The binder covers a long, largely hydrophobic surface on the helices of MobC, a plasmid mobilization relaxosome protein from Bacillota. Charged side chains border this surface, and the binder, a 72-residue minibinder, lays both of its helices along it. All structures and binding changes here come from computer prediction, not from experiment.

Target sequence: MAEIEKRHHLHIVLTPRQYRLLCSQAKQCRLTKRAYLASLIEGQPVKSRPSQEIKDLRTEIHHIGNNINQIARSVNAGIAKPEDARRGLYLLDQVYELMFQVANK

Starting binder, which serves as the first lead: NELKKVIKKAIKKLLKNLDKADKEIQKILEEGDKLSIEEIKAKILKMPEETKELREEVQKEIEAAIEKAENQ

## Step 1: positions 22 and 58

How does D22H+V58E compare with the starting design?

It ranks worse and is set aside. Binder Asp22, on helix 1, forms a salt bridge with target Arg58 and a hydrogen bond with target His62, while binder Val58, on helix 2, has no consistent partner. Losing the aspartate's charge may hurt, but the variant cannot be placed reliably, and either replacement could be responsible.

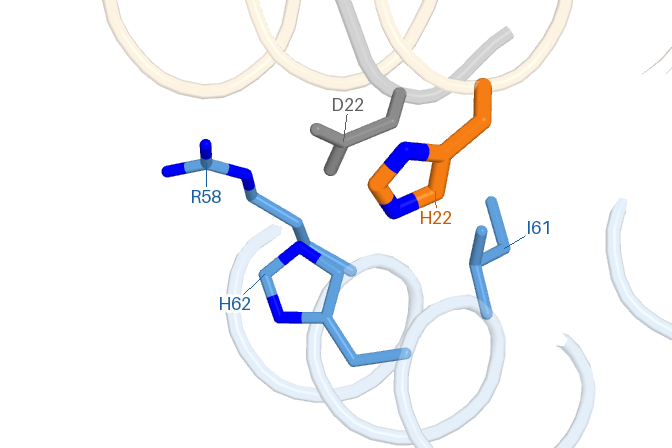
D22H, overlaid on the earlier design's pose, with the old side chain gray, the new one orange, and target Arg58, Ile61 and His62 blue. Only one of the repeated predictions is pictured each time, with dashes for its possible hydrogen bonds; the text follows the consensus of the predictions, so the two can differ.

## Step 2: positions 28 and 33

What does I28W+D33T do?

It is predicted to diminish binding, so the starting design stays. Binder Ile28, on helix 1, only grazes target Pro50 and Ile54, and Asp33, in the binder's loop, brushes target Lys47 and Ser48. The variant's position is uncertain, and such light contacts do not explain the decline.

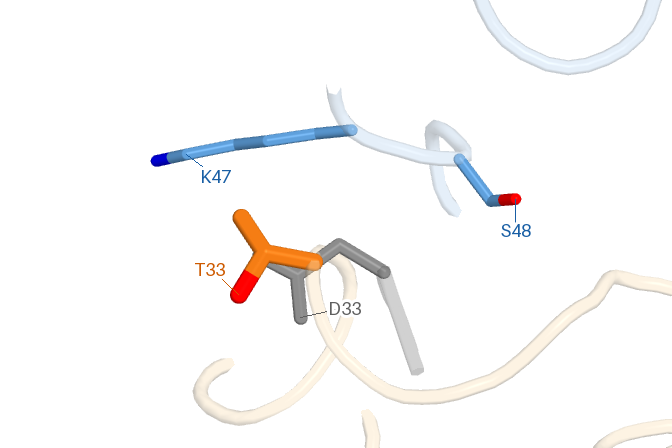
D33T beside target Lys47 and Ser48.

## Step 3: positions 22 and 55

Where does D22N+R55F rank?

It ranks far worse and is dropped. Binder Arg55, on helix 2, lies against target Leu89 and Tyr96 and pairs with Asp93. No dependable complex emerges, but neither neutral replacement can make the original salt bridge, to target Arg58 or Asp93. That combined loss may explain the large fall.

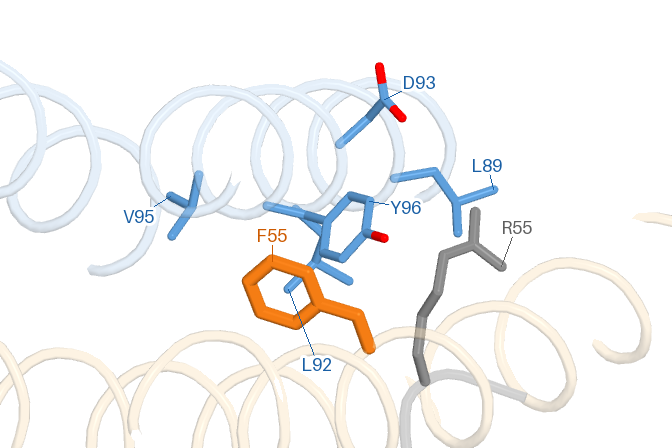
R55F with target Leu89, Asp93 and Tyr96.

## Step 4: positions 37 and 55

What is the effect of I37N+R55V?

The predicted effect is negative, and the current lead stands. Binder Ile37, early in helix 2, rests on target Gln28. Asparagine offers less hydrophobic surface, and valine at binder position 55 cannot pair with target Asp93. Either might matter, though the new contacts remain unresolved.

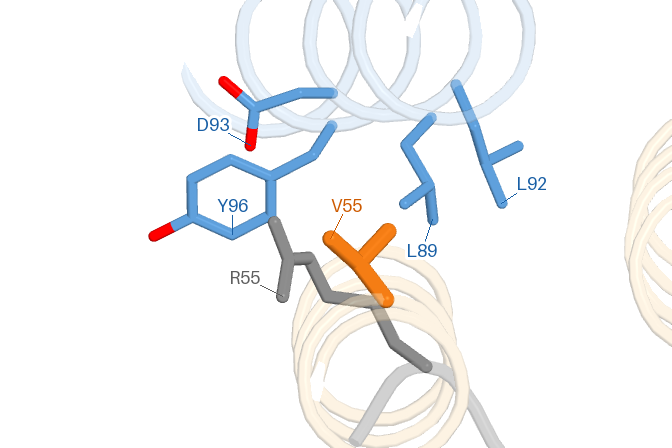
R55V near target Leu89, Asp93 and Tyr96.

## Step 5: position 18

How does L18F fare on its own?

It is expected to reduce affinity and is not kept. Binder Leu18, on helix 1, nestles among target Ile64, Ile68, Leu92 and Val95. Phenylalanine is also hydrophobic, so its larger, rigid ring is probably a poor fit, although there is no trustworthy structure of the variant complex to show this.

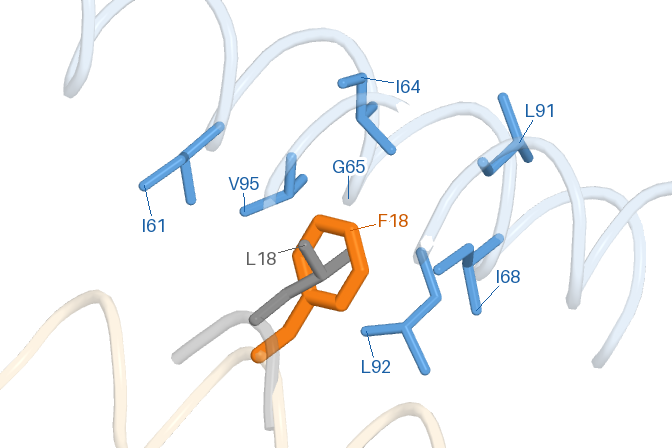
L18F among target Ile64, Ile68, Leu92 and Val95.

## Step 6: positions 15 and 55

What follows from L15T+R55F?

The pair is predicted to be damaging and is discarded. Binder Leu15, on helix 1, covers target Ile68, a job less suited to small, polar threonine. Phenylalanine again removes the charge facing target Asp93. The variant has no clear placement, and the two effects cannot be separated.

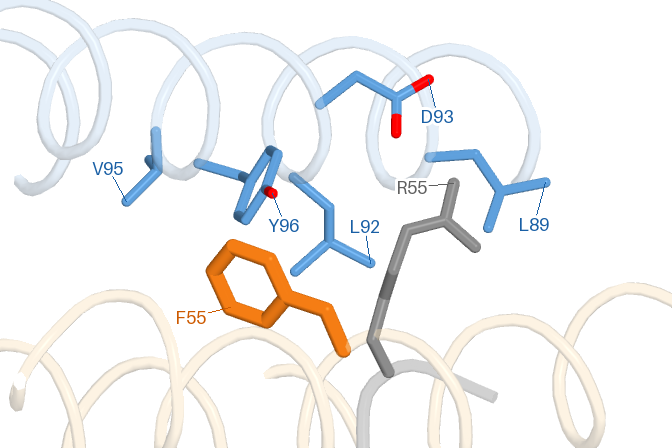
R55F beside target Leu92, Asp93 and Tyr96.

## Step 7: positions 11 and 62

Does I11V+I62M shift the ranking?

It is predicted to be tolerated, with little change, so the current lead stays. At binder position 11, on helix 1, contact moves from target Ile71 and Ala72 to Ile68. Binder Met62, on helix 2, keeps target Ala85 and Leu89 and adds Gly88. Elsewhere, the binder's N-terminal end gains contacts while its Leu14 and Leu18 lose some, so the changes may cancel.

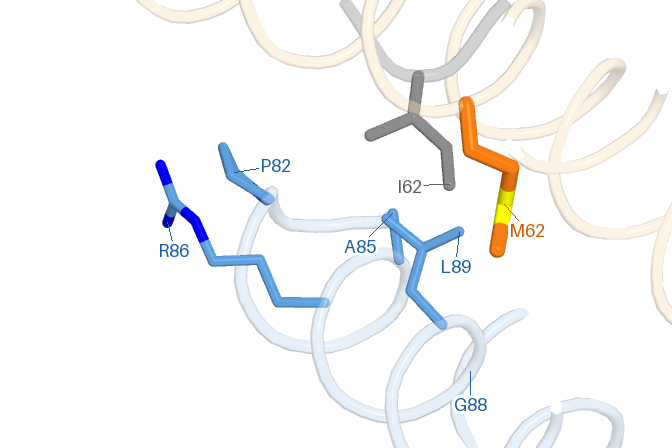
I62M with target Ala85, Gly88 and Leu89.

## Step 8: positions 4 and 7

What does K4L+I7M do?

It is predicted to boost binding and becomes the current lead. Near the start of helix 1, binder Lys4 only skims target Val75 and Gly78, whereas leucine settles against both and Ala80. Binder Met7 retains target Ala80 and Ala85 and trades Lys81 and Pro82 for Val75 and Asp84. Together they seem to cover this mostly nonpolar turn of the target more fully.

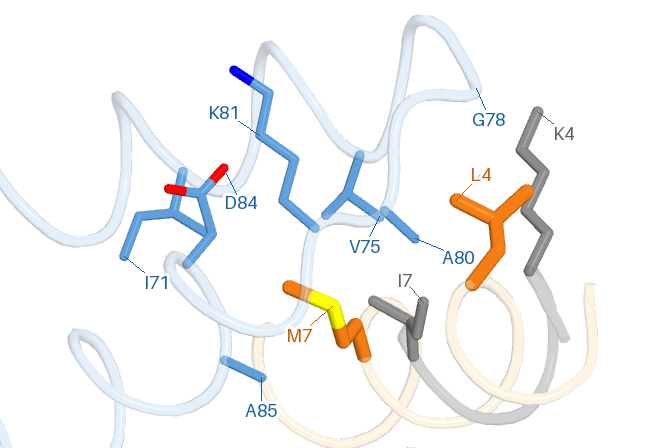
K4L+I7M near target Val75, Gly78, Ala80, Asp84 and Ala85.

## Step 9: positions 25 and 55

How does I25D+R55L compare with the current lead?

It ranks far worse and is rejected. Binder Ile25, on helix 1, sits against target Leu57 and Arg58, while binder Arg55 now meets target Leu92 and still pairs with Asp93. Burying aspartate at a hydrophobic contact is probably costly, and leucine cannot keep the salt bridge. The prediction leaves the variant's own contacts unsettled.

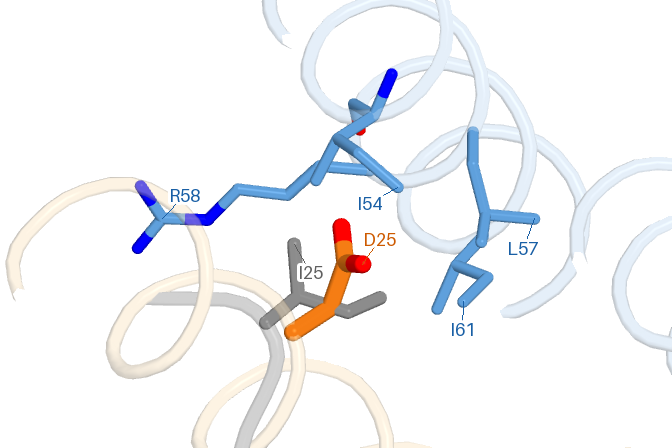
I25D, overlaid on the earlier design's pose, with target Ile54, Leu57, Arg58 and Ile61.

## Step 10: position 48

What is the effect of P48A alone?

It is expected to enhance affinity greatly and is carried forward. On helix 2, binder Ala48 touches target Tyr96 and Met99, just as proline does, and the small shifts elsewhere run both ways. Contacts therefore do not explain the gain. A likely cause is the backbone: proline lacks the amide hydrogen needed for helical hydrogen bonding, whereas alanine favors a regular helix.

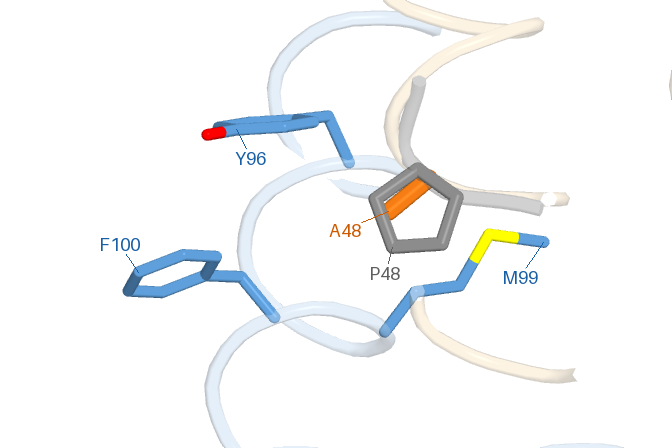
P48A facing target Tyr96, Met99 and Phe100.

## Step 11: positions 8 and 41

Where does K8G+K41R rank?

It comes out about level and is not adopted. Glycine at binder position 8, on helix 1, gives up most of lysine's contact with target Val75. Binder Arg41, on helix 2, keeps target Ala103 and hydrogen-bonds to the backbone of Ser48, Val102, Ala103 and Lys105. It also lies close to target Lys47, so charge repulsion, or glycine's low helix propensity, may offset those bonds.

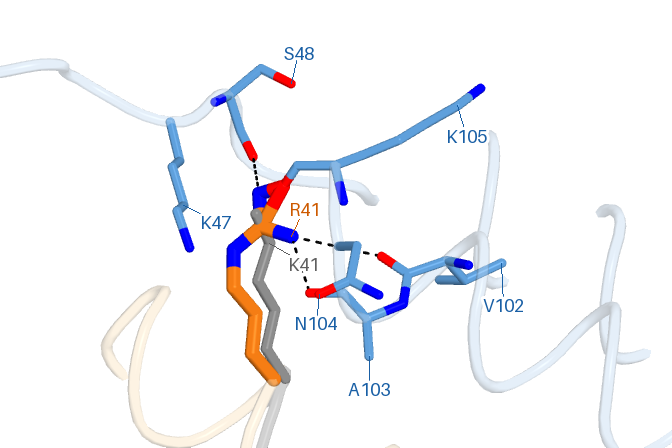
K41R among target Lys47, Ser48, Val102, Ala103 and Lys105.

## Step 12: positions 14 and 25

How does L14M+I25L fare?

This helix 1 pair is predicted to be advantageous and joins the current lead. Binder Met14 keeps leucine's partners, target Ile68, Gly88 and Leu92. Binder Leu25 holds target Leu57 and Arg58 and also reaches Ile54. Nearby, the backbone of binder Gly32 gains a hydrogen bond to target Arg49, while binder Gln26 loses its bond to target Arg58. A closer hydrophobic fit is plausible, but neither replacement can take sole credit.

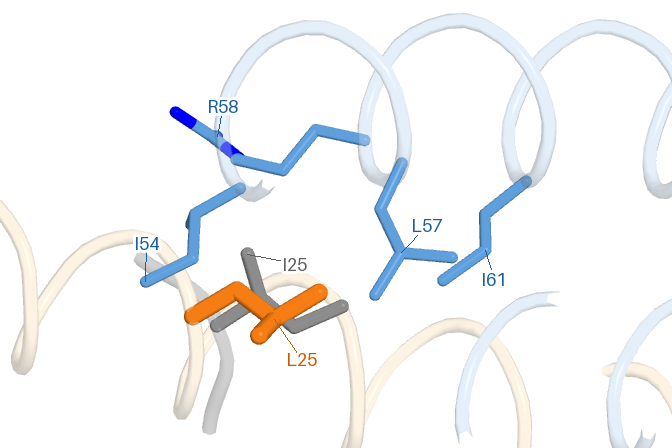
I25L beside target Ile54, Leu57 and Arg58.

## Step 13: positions 8 and 14

What follows from K8W+M14I?

Predicted binding is essentially unchanged, and the current lead remains. Binder Lys8 now only brushes target Val75 and Asn76, whereas tryptophan lies against both and Ala72. Binder Ile14 keeps target Ile68 and Leu92 but loses Gly88. A gain at one site may balance a loss at the other.

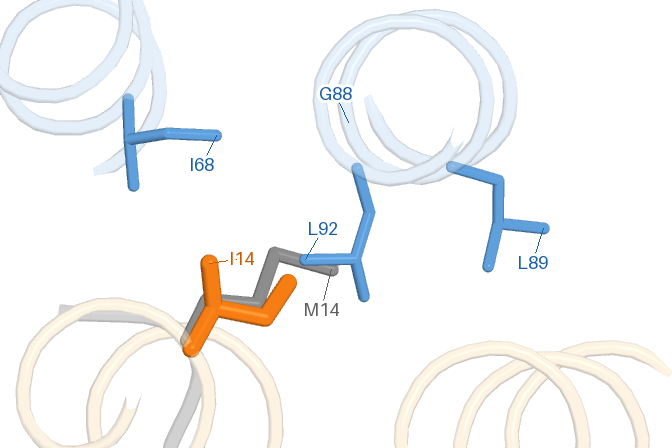
M14I with target Ile68, Gly88 and Leu92.

## Step 14: positions 37 and 51

Does I37A+T51F shift the ranking?

The predicted effect is neutral, so neither replacement is kept. Binder Ala37 largely withdraws from target Lys47, Ser48 and Arg49, where isoleucine now rests. Further along helix 2, binder Phe51 keeps threonine's contact with target Val95 and exchanges Tyr96 for Leu92 and Met99. The ring may compensate for losses, which include the salt bridge between binder Asp33 and target Arg49.

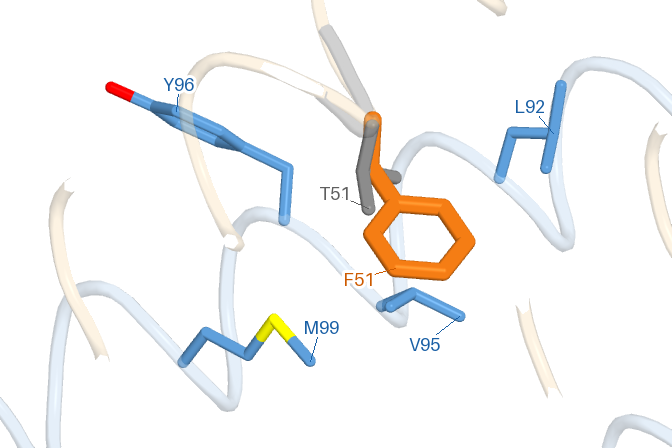
T51F among target Leu92, Val95, Tyr96 and Met99.

## Step 15: positions 32 and 55

What does G32V+R55T do?

It is predicted to be tolerated, ranking alongside the current lead without displacing it. In the binder's loop, Val32 leans on target Arg49 in place of glycine's backbone hydrogen bond. Binder Thr55 scarcely reaches target Leu89, Leu92 and Asp93, and arginine's salt bridge is gone. However, binder Lys52 now pairs with target Asp93, which may explain why Arg55 is dispensable here.

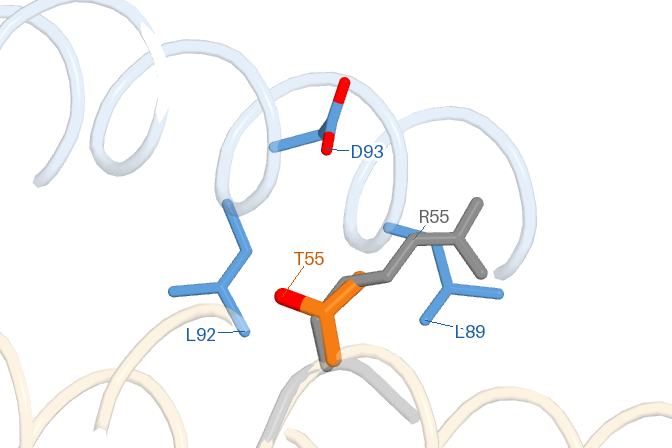
R55T near target Leu89, Leu92 and Asp93.

## Step 16: positions 8 and 44

How does K8R+I44L compare with the current lead?

It ranks about the same and is left out. Binder Arg8 makes fuller contact with target Val75 than lysine does. On helix 2, binder Leu44 keeps target Ala103 and gains Val102 but leaves Ile54 and Met99. Both replacements preserve side-chain character, which fits the lack of change.

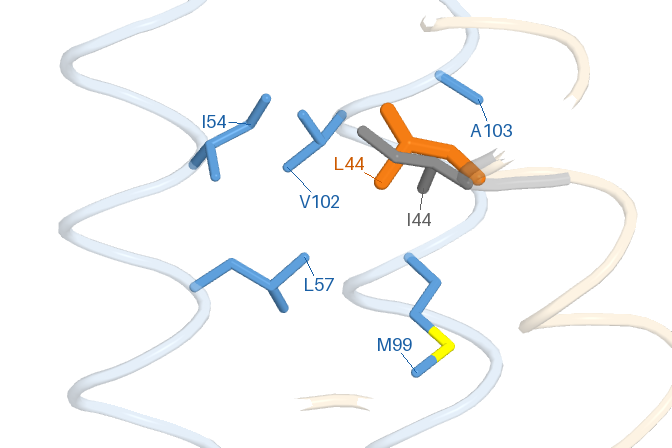
I44L with target Ile54, Met99, Val102 and Ala103.

## The resulting design

The best design carries K4L+I7M+L14M+I25L+P48A. It ranks far better than the start, and its interface is predicted with confidence.

Final sequence: NELLKVMKKAIKKMLKNLDKADKELQKILEEGDKLSIEEIKAKILKMAEETKELREEVQKEIEAAIEKAENQ

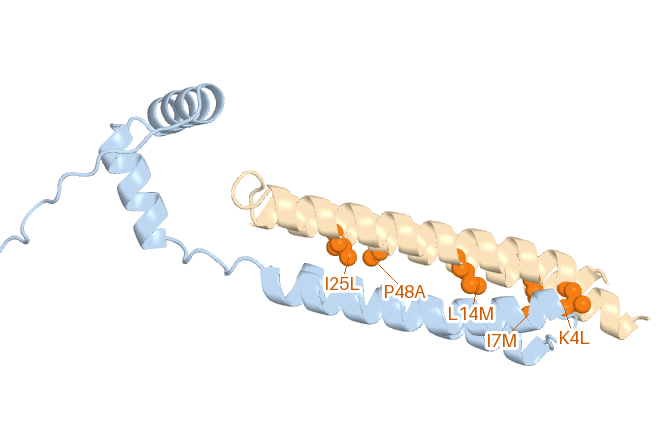
The whole final complex, with the target pale blue, the binder pale orange and side chains that differ from the start as orange spheres.

## What this surface asks of a binder

The predictions favor a strip of leucine, isoleucine and methionine along helix 1. Binder Leu4 and Met7 cover target Val75 and Ala80, and binder Ile11, Met14 and Leu15 gather around target Ile68. Binder Leu18 meets target Ile61, Ile64 and Val95, while binder Leu25 and Leu29 cover target Ile54.

On helix 2, they favor nonpolar side chains at binder positions 44, 45, 47 and 48, facing target Tyr96, Met99, Phe100 and Ala103. Helix-friendly alanine at 48 gives the clearest predicted gain from a single replacement.

Along the edges, the best model pairs opposite charges: binder Asp22 with target Arg58, binder Asp33 with target Arg49, and binder Arg55 with target Asp93, a role that binder Lys52 appears able to fill. Binder position 8 accepts varied side chains in the pairs tried.

The predictions argue against proline at binder position 48 and phenylalanine at 18. Less firmly, since the evidence comes from paired replacements, they also discourage polar side chains at 15 and 25, removing the negative charge at 22, and leaving target Asp93 without a positive partner.